Designing a minibinder against a bacterial nucleotidyl transferase domain protein

A helix that displays aromatic rings among glutamates and lysines poses a mixed chemical problem: a binder has to cover the rings while leaving the neighbouring charges either paired or in water. Our site is such a surface, on a bacterial polymerase nucleotidyl transferase domain-containing protein.

The target sequence: MKKNKILMMIKNSVKSIDPSAIVILFGSYARGDNKKESDIDLLILLNKDSVSRNDEKQIKYPLYEIEFEIGKIISPIVLTLKDWTSKHKITPFYENVTQEGIIL

The starting binder, 89 residues long: MSEELERALRALGVRDEEIIEAVKRLAREDPALAQFIRRLAAAARRRRSPTAGERLIAILYRHFPDFFEKEGGAGPATREALRELARRQ

All structures and outcomes here are predictions, with no experimental measurements behind them.

At the start, binder L33, F36, L40 and A44 in helix 3 lie along target Y61, Y64, E65 and F68. Helix 4 adds R55, I59 and H63, and the following loop adds F64. Binder D30, R39, R47 and R62 form salt bridges with target K57, E65, E69 and E67, respectively. Every change is in the binder, and each mutant is built from and compared with the best so far, the working design.

If the binder takes on F36Y/L56F, its engagement with the target is predicted to be severely impaired. Binder F36 rests on target Y61, Y64 and E65, while L56 only grazes target F68. The mutant cannot be placed reliably. A buried hydroxyl or crowding by the new ring could be responsible.

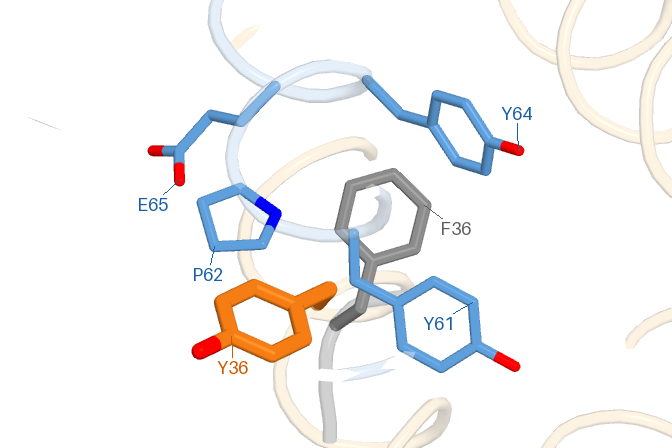
F36Y beside target Y61, Y64 and E65, with the old side chain gray, the new one orange and target residues blue. Dashes in these pictures mark polar contacts in a single prediction; a bond that most other predictions lack is treated as absent in the text.

The A32L/R62M mutant is computed to be beneficial and becomes the working design. Binder A32 only brushes target K57 and Y61, whereas R62 pairs with target E67 and leans on I73. Neither replacement makes a steady contact. The binder shifts, bringing its L12, R39 and L40 against target F68, E65 and Y64, while its L33 loosens from Y61 and its D30 and R55 lose hydrogen bonds. The benefit may come from this reseating.

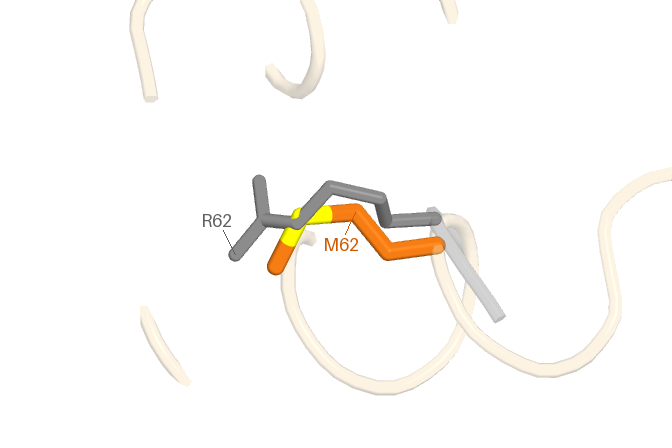
R62M, with the old binder laid onto the new pose and no target residue close enough to draw.

Engineered into the working design, H63K greatly loosens predicted binding. In this pose binder H63 only skims target E56, K60, Y61 and Y64, and the mutant has no dependable placement. Repulsion from target K60 is conceivable, but such light contacts explain little.

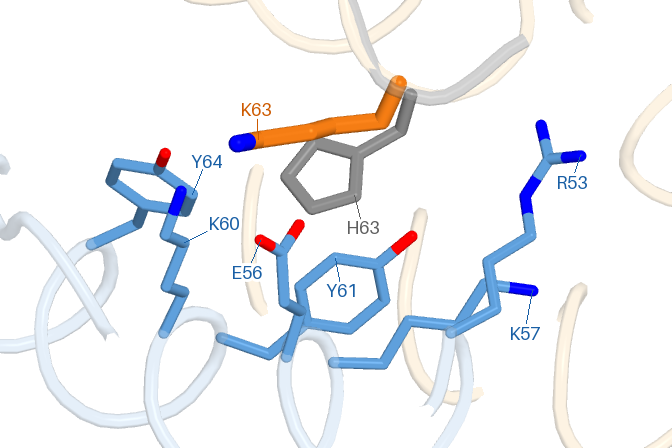
H63K laid onto the earlier pose, near target E56, K60, Y61 and Y64.

With A44L/R47M/H63R, engagement is expected to suffer badly. Binder A44 sits against target F68, R47 against I70 and G71, and H63 at the fringe. No convincing complex emerges. Leucine may be too large for the alanine's space, though any of the three changes could be at fault.

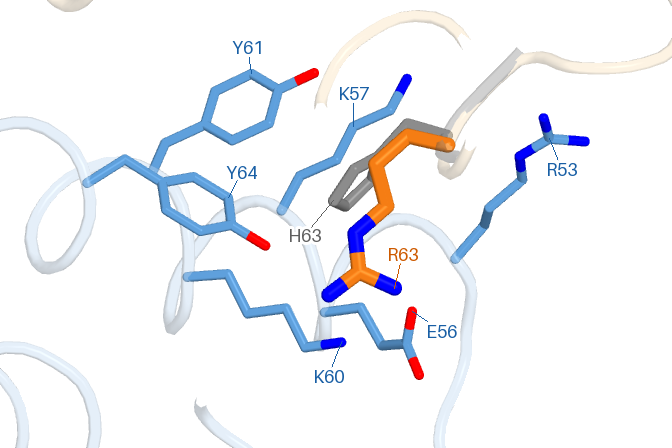
H63R laid onto the earlier pose, near target E56, K57, K60 and Y64.

For L33M/F36L/H63K the computed verdict is favorable, and all three changes carry forward. Binder M33 packs against target Y61, which L33 was hardly reaching, and L36 keeps the contacts with Y61 and Y64. The pose shifts again. Binder K63 now lies along target Y64, pairs with E67 and hydrogen-bonds to the I74 backbone, a good use of lysine's greasy stem and charged tip. Binder L32 settles on target K57 and Y61, and R55 regains the F68 backbone, although L12 leaves F68. Since H63K fails alone, lysine apparently needs the seating allowed by one or both helix 3 changes.

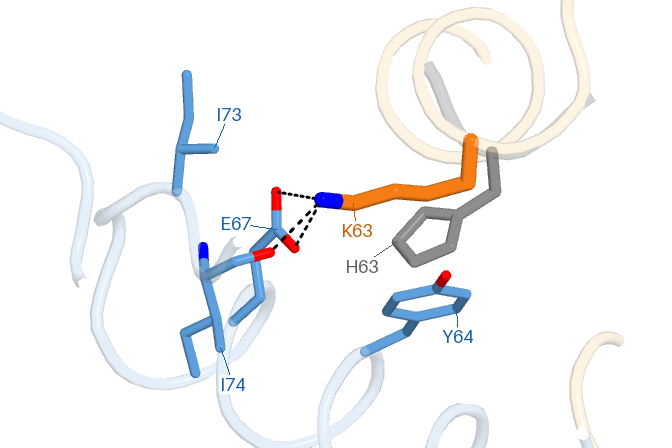
H63K with target Y64, E67, I73 and I74, the old binder laid onto the new pose.

Introducing L32Q/R47N/R55I sharply weakens modelled binding. Binder L32 covers target K57 and Y61, while R47 and R55 both touch target F68 and hydrogen-bond to the backbone of E69 and F68, respectively. R47 also pairs with E69. The mutant's position is uncertain, but shorter, neutral side chains probably cannot do the arginines' work.

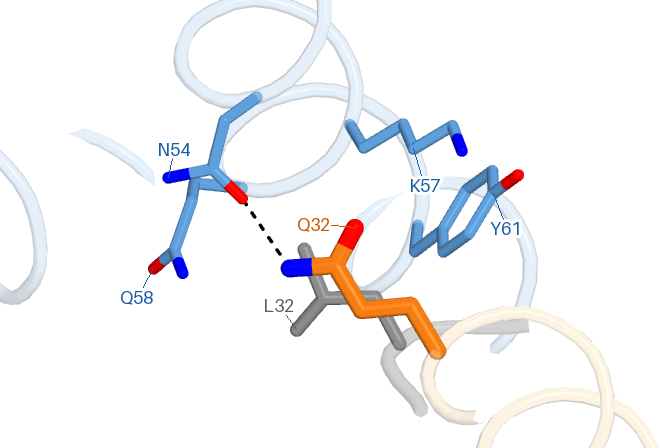
L32Q beside target N54, K57, Q58 and Y61.

If the binder takes on F64D, a large loss of engagement is predicted. Binder F64 nestles against target Y61 and Y64, and with aspartate no reliable pose remains. Presumably the change both removes aromatic packing and puts a charge where it is poorly solvated.

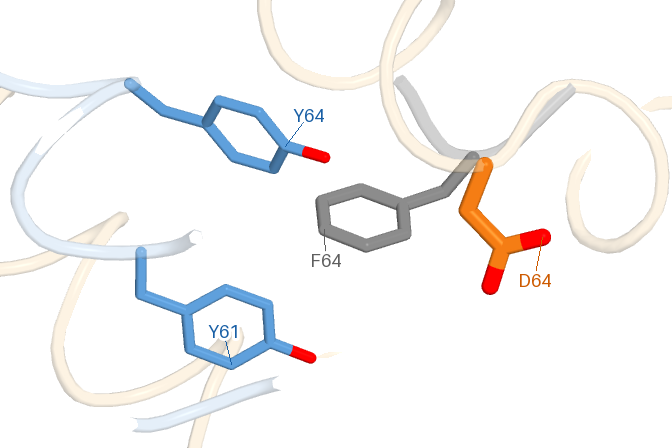
F64D laid onto the earlier pose, beside target Y61 and Y64.

The L40M/R46Y mutant comes out as strongly detrimental in the prediction. Binder M40 touches target E65 and F68 just as leucine does, but Y46 gives up the salt bridge to target E69. Binder D30 gains contact with target Y61, while L36, A43 and R47 lose their respective holds on target Y64, F68 and the E69 backbone. The lost charge is a plausible cause, though methionine may also disturb the fit.

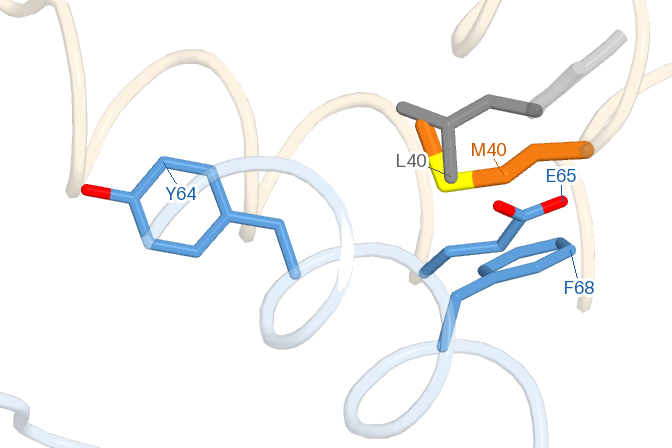
L40M beside target Y64, E65 and F68.

Built into the working design, A52I/R55F/K63I makes predicted binding much weaker. Binder A52 is marginal to target F68, but R55 and K63 supply backbone hydrogen bonds and the salt bridge to target E67. Hydrocarbon side chains can make none of these, which may be why no trustworthy pose is found.

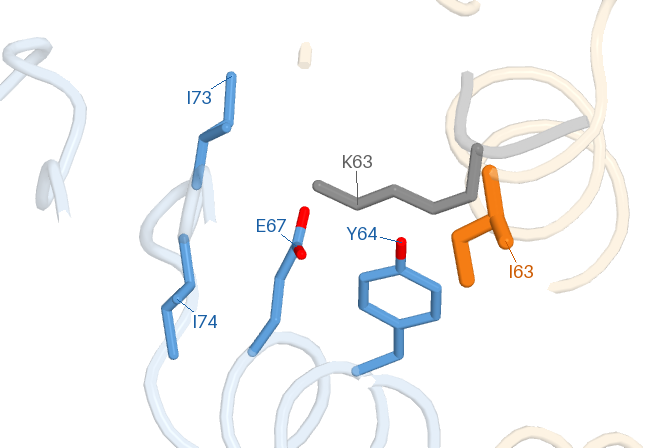
K63I laid onto the earlier pose, near target Y64, E67, I73 and I74.

With L36Y/K63M, engagement is expected to fall steeply. Binder Y36 keeps target Y61 but loses Y64. Binder M63 leaves target E67 and I74 to lie among K57, K60, Y61 and Y64, its backbone hydrogen-bonding to target R53. The binder moves, and its L32 comes off the target. The new packing seems a poor exchange for lysine's polar contacts.

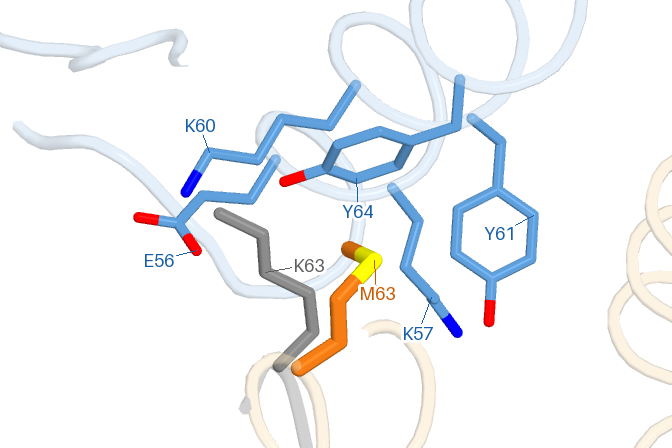
K63M with target K57, K60, Y61 and Y64, the old binder laid onto the new pose.

For L40K/R55Q/K63V the computed verdict is heavily unfavorable. Binder L40 normally lies on target E65 and F68, so lysine brings a charge beside the ring, while the other changes remove the cations near the target F68 backbone and E67. Without a credible pose, the blame cannot be apportioned.

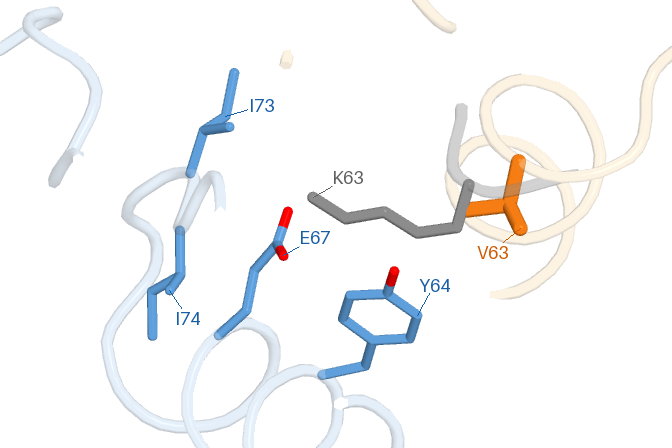
K63V laid onto the earlier pose, near target Y64, E67, I73 and I74.

Engineered into the working design, A43K/I59L tightens predicted binding, and both changes stay. Binder A43 touches only target F68, whereas K43 also stretches along E65 and E69 and forms salt bridges with both. Binder L59 keeps target F68 and adds E67. Either may help, as both extend the interface without sacrificing a contact.

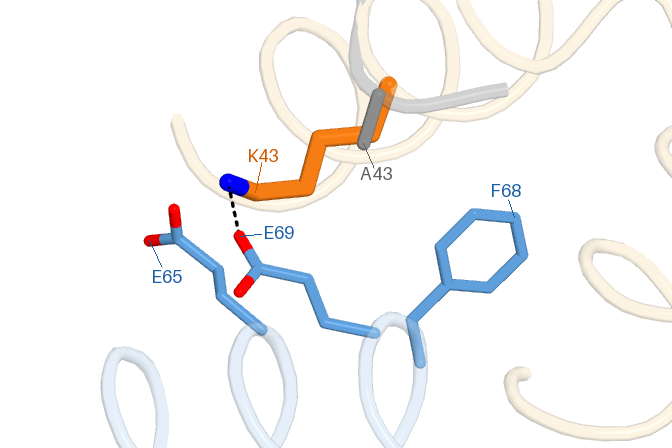
A43K beside target E65, F68 and E69.

If the binder takes on T51E, its engagement is predicted to improve, so this too is kept. Neither residue contacts the target steadily, leaving the gain unexplained by the interface. Glutamate might stabilize the start of binder helix 4.

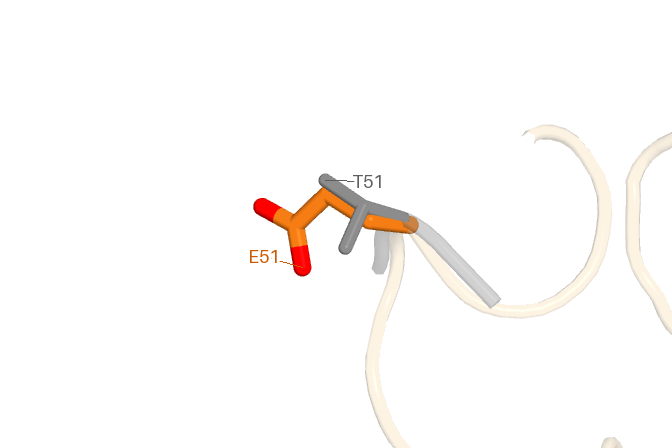
T51E, with no target residue close enough to draw.

The F64L/L85R mutant is computed to be highly detrimental. Binder L64 scarcely reaches target Y61, where phenylalanine covers both Y61 and Y64. Binder position 85 has no steady contact either way. Together with F64D, this suggests the ring matters, though R85 could harm the fold.

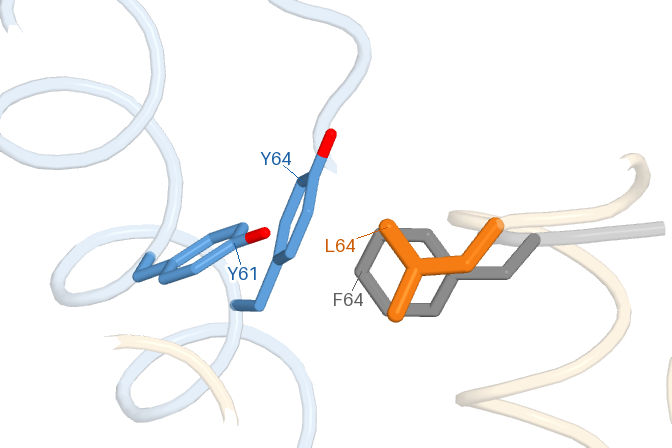
F64L beside target Y61 and Y64.

Introducing R25E/L32D loosens modelled binding. Binder position 25 stays off the interface, while D32 retains target K57 and Y61 and adds a salt bridge to K57. Binder E29 and D30 also pair with target R53. These contacts do not account for the loss; perhaps exposed ion pairs fail to repay the cost of desolvating aspartate.

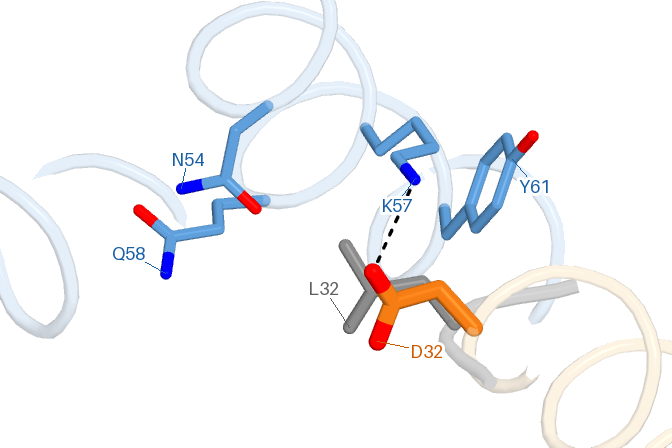
L32D beside target N54, K57, Q58 and Y61.

With M62R/A74L, engagement is expected to be roughly preserved, and the working design stands. Binder R62 touches target I73 as methionine does and adds a salt bridge to E67, while binder position 74 makes no steady contact. The bridge may add little because binder K63 already serves that glutamate.

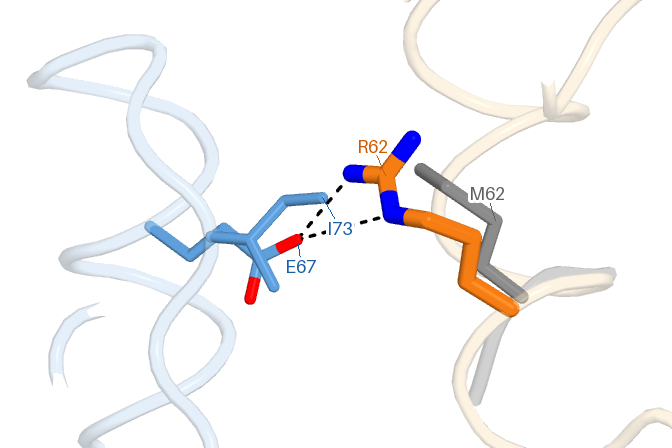
M62R beside target E67 and I73.

The best design overall carries A32L/L33M/F36L/A43K/T51E/I59L/R62M/H63K. It is predicted to bind far better than the start, with a confidently modelled interface.

Its sequence: MSEELERALRALGVRDEEIIEAVKRLAREDPLMAQLIRRLAAKARRRRSPEAGERLIALLYMKFPDFFEKEGGAGPATREALRELARRQ

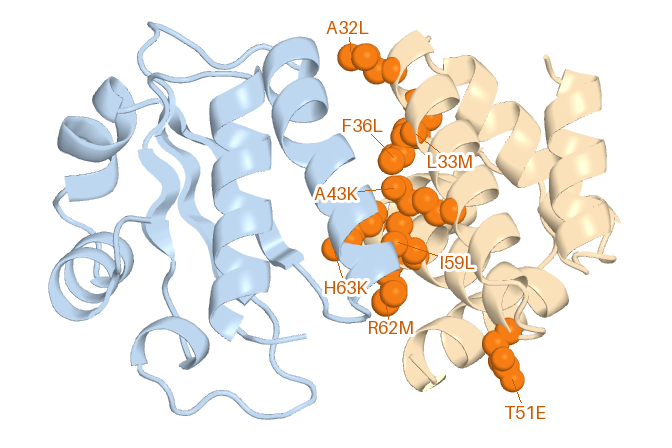
The whole final complex, target pale blue and binder pale orange, with side chains that differ from the start as orange spheres.

The predictions favor hydrophobic cover for the target's aromatic strip: binder L32, M33, L36 and an aromatic F64 around target Y61 and Y64, and binder L40, a small A44 and L59 around target F68. Along the border they favor long cationic side chains, with binder R39, K43 and R46 facing target E65 or E69, R47 and R55 bonding to the target backbone, and K63 reaching target E67 and I74, provided helix 3 is suitably seated. Binder position 62 appears to accept methionine or arginine, and glutamate is preferred over threonine at 51. They disfavor losing the ring at binder position 64, tyrosine at 36, polar residues at 32, and stripping the border of its positive charges, although most of those warnings rest on mutants with several changes at once.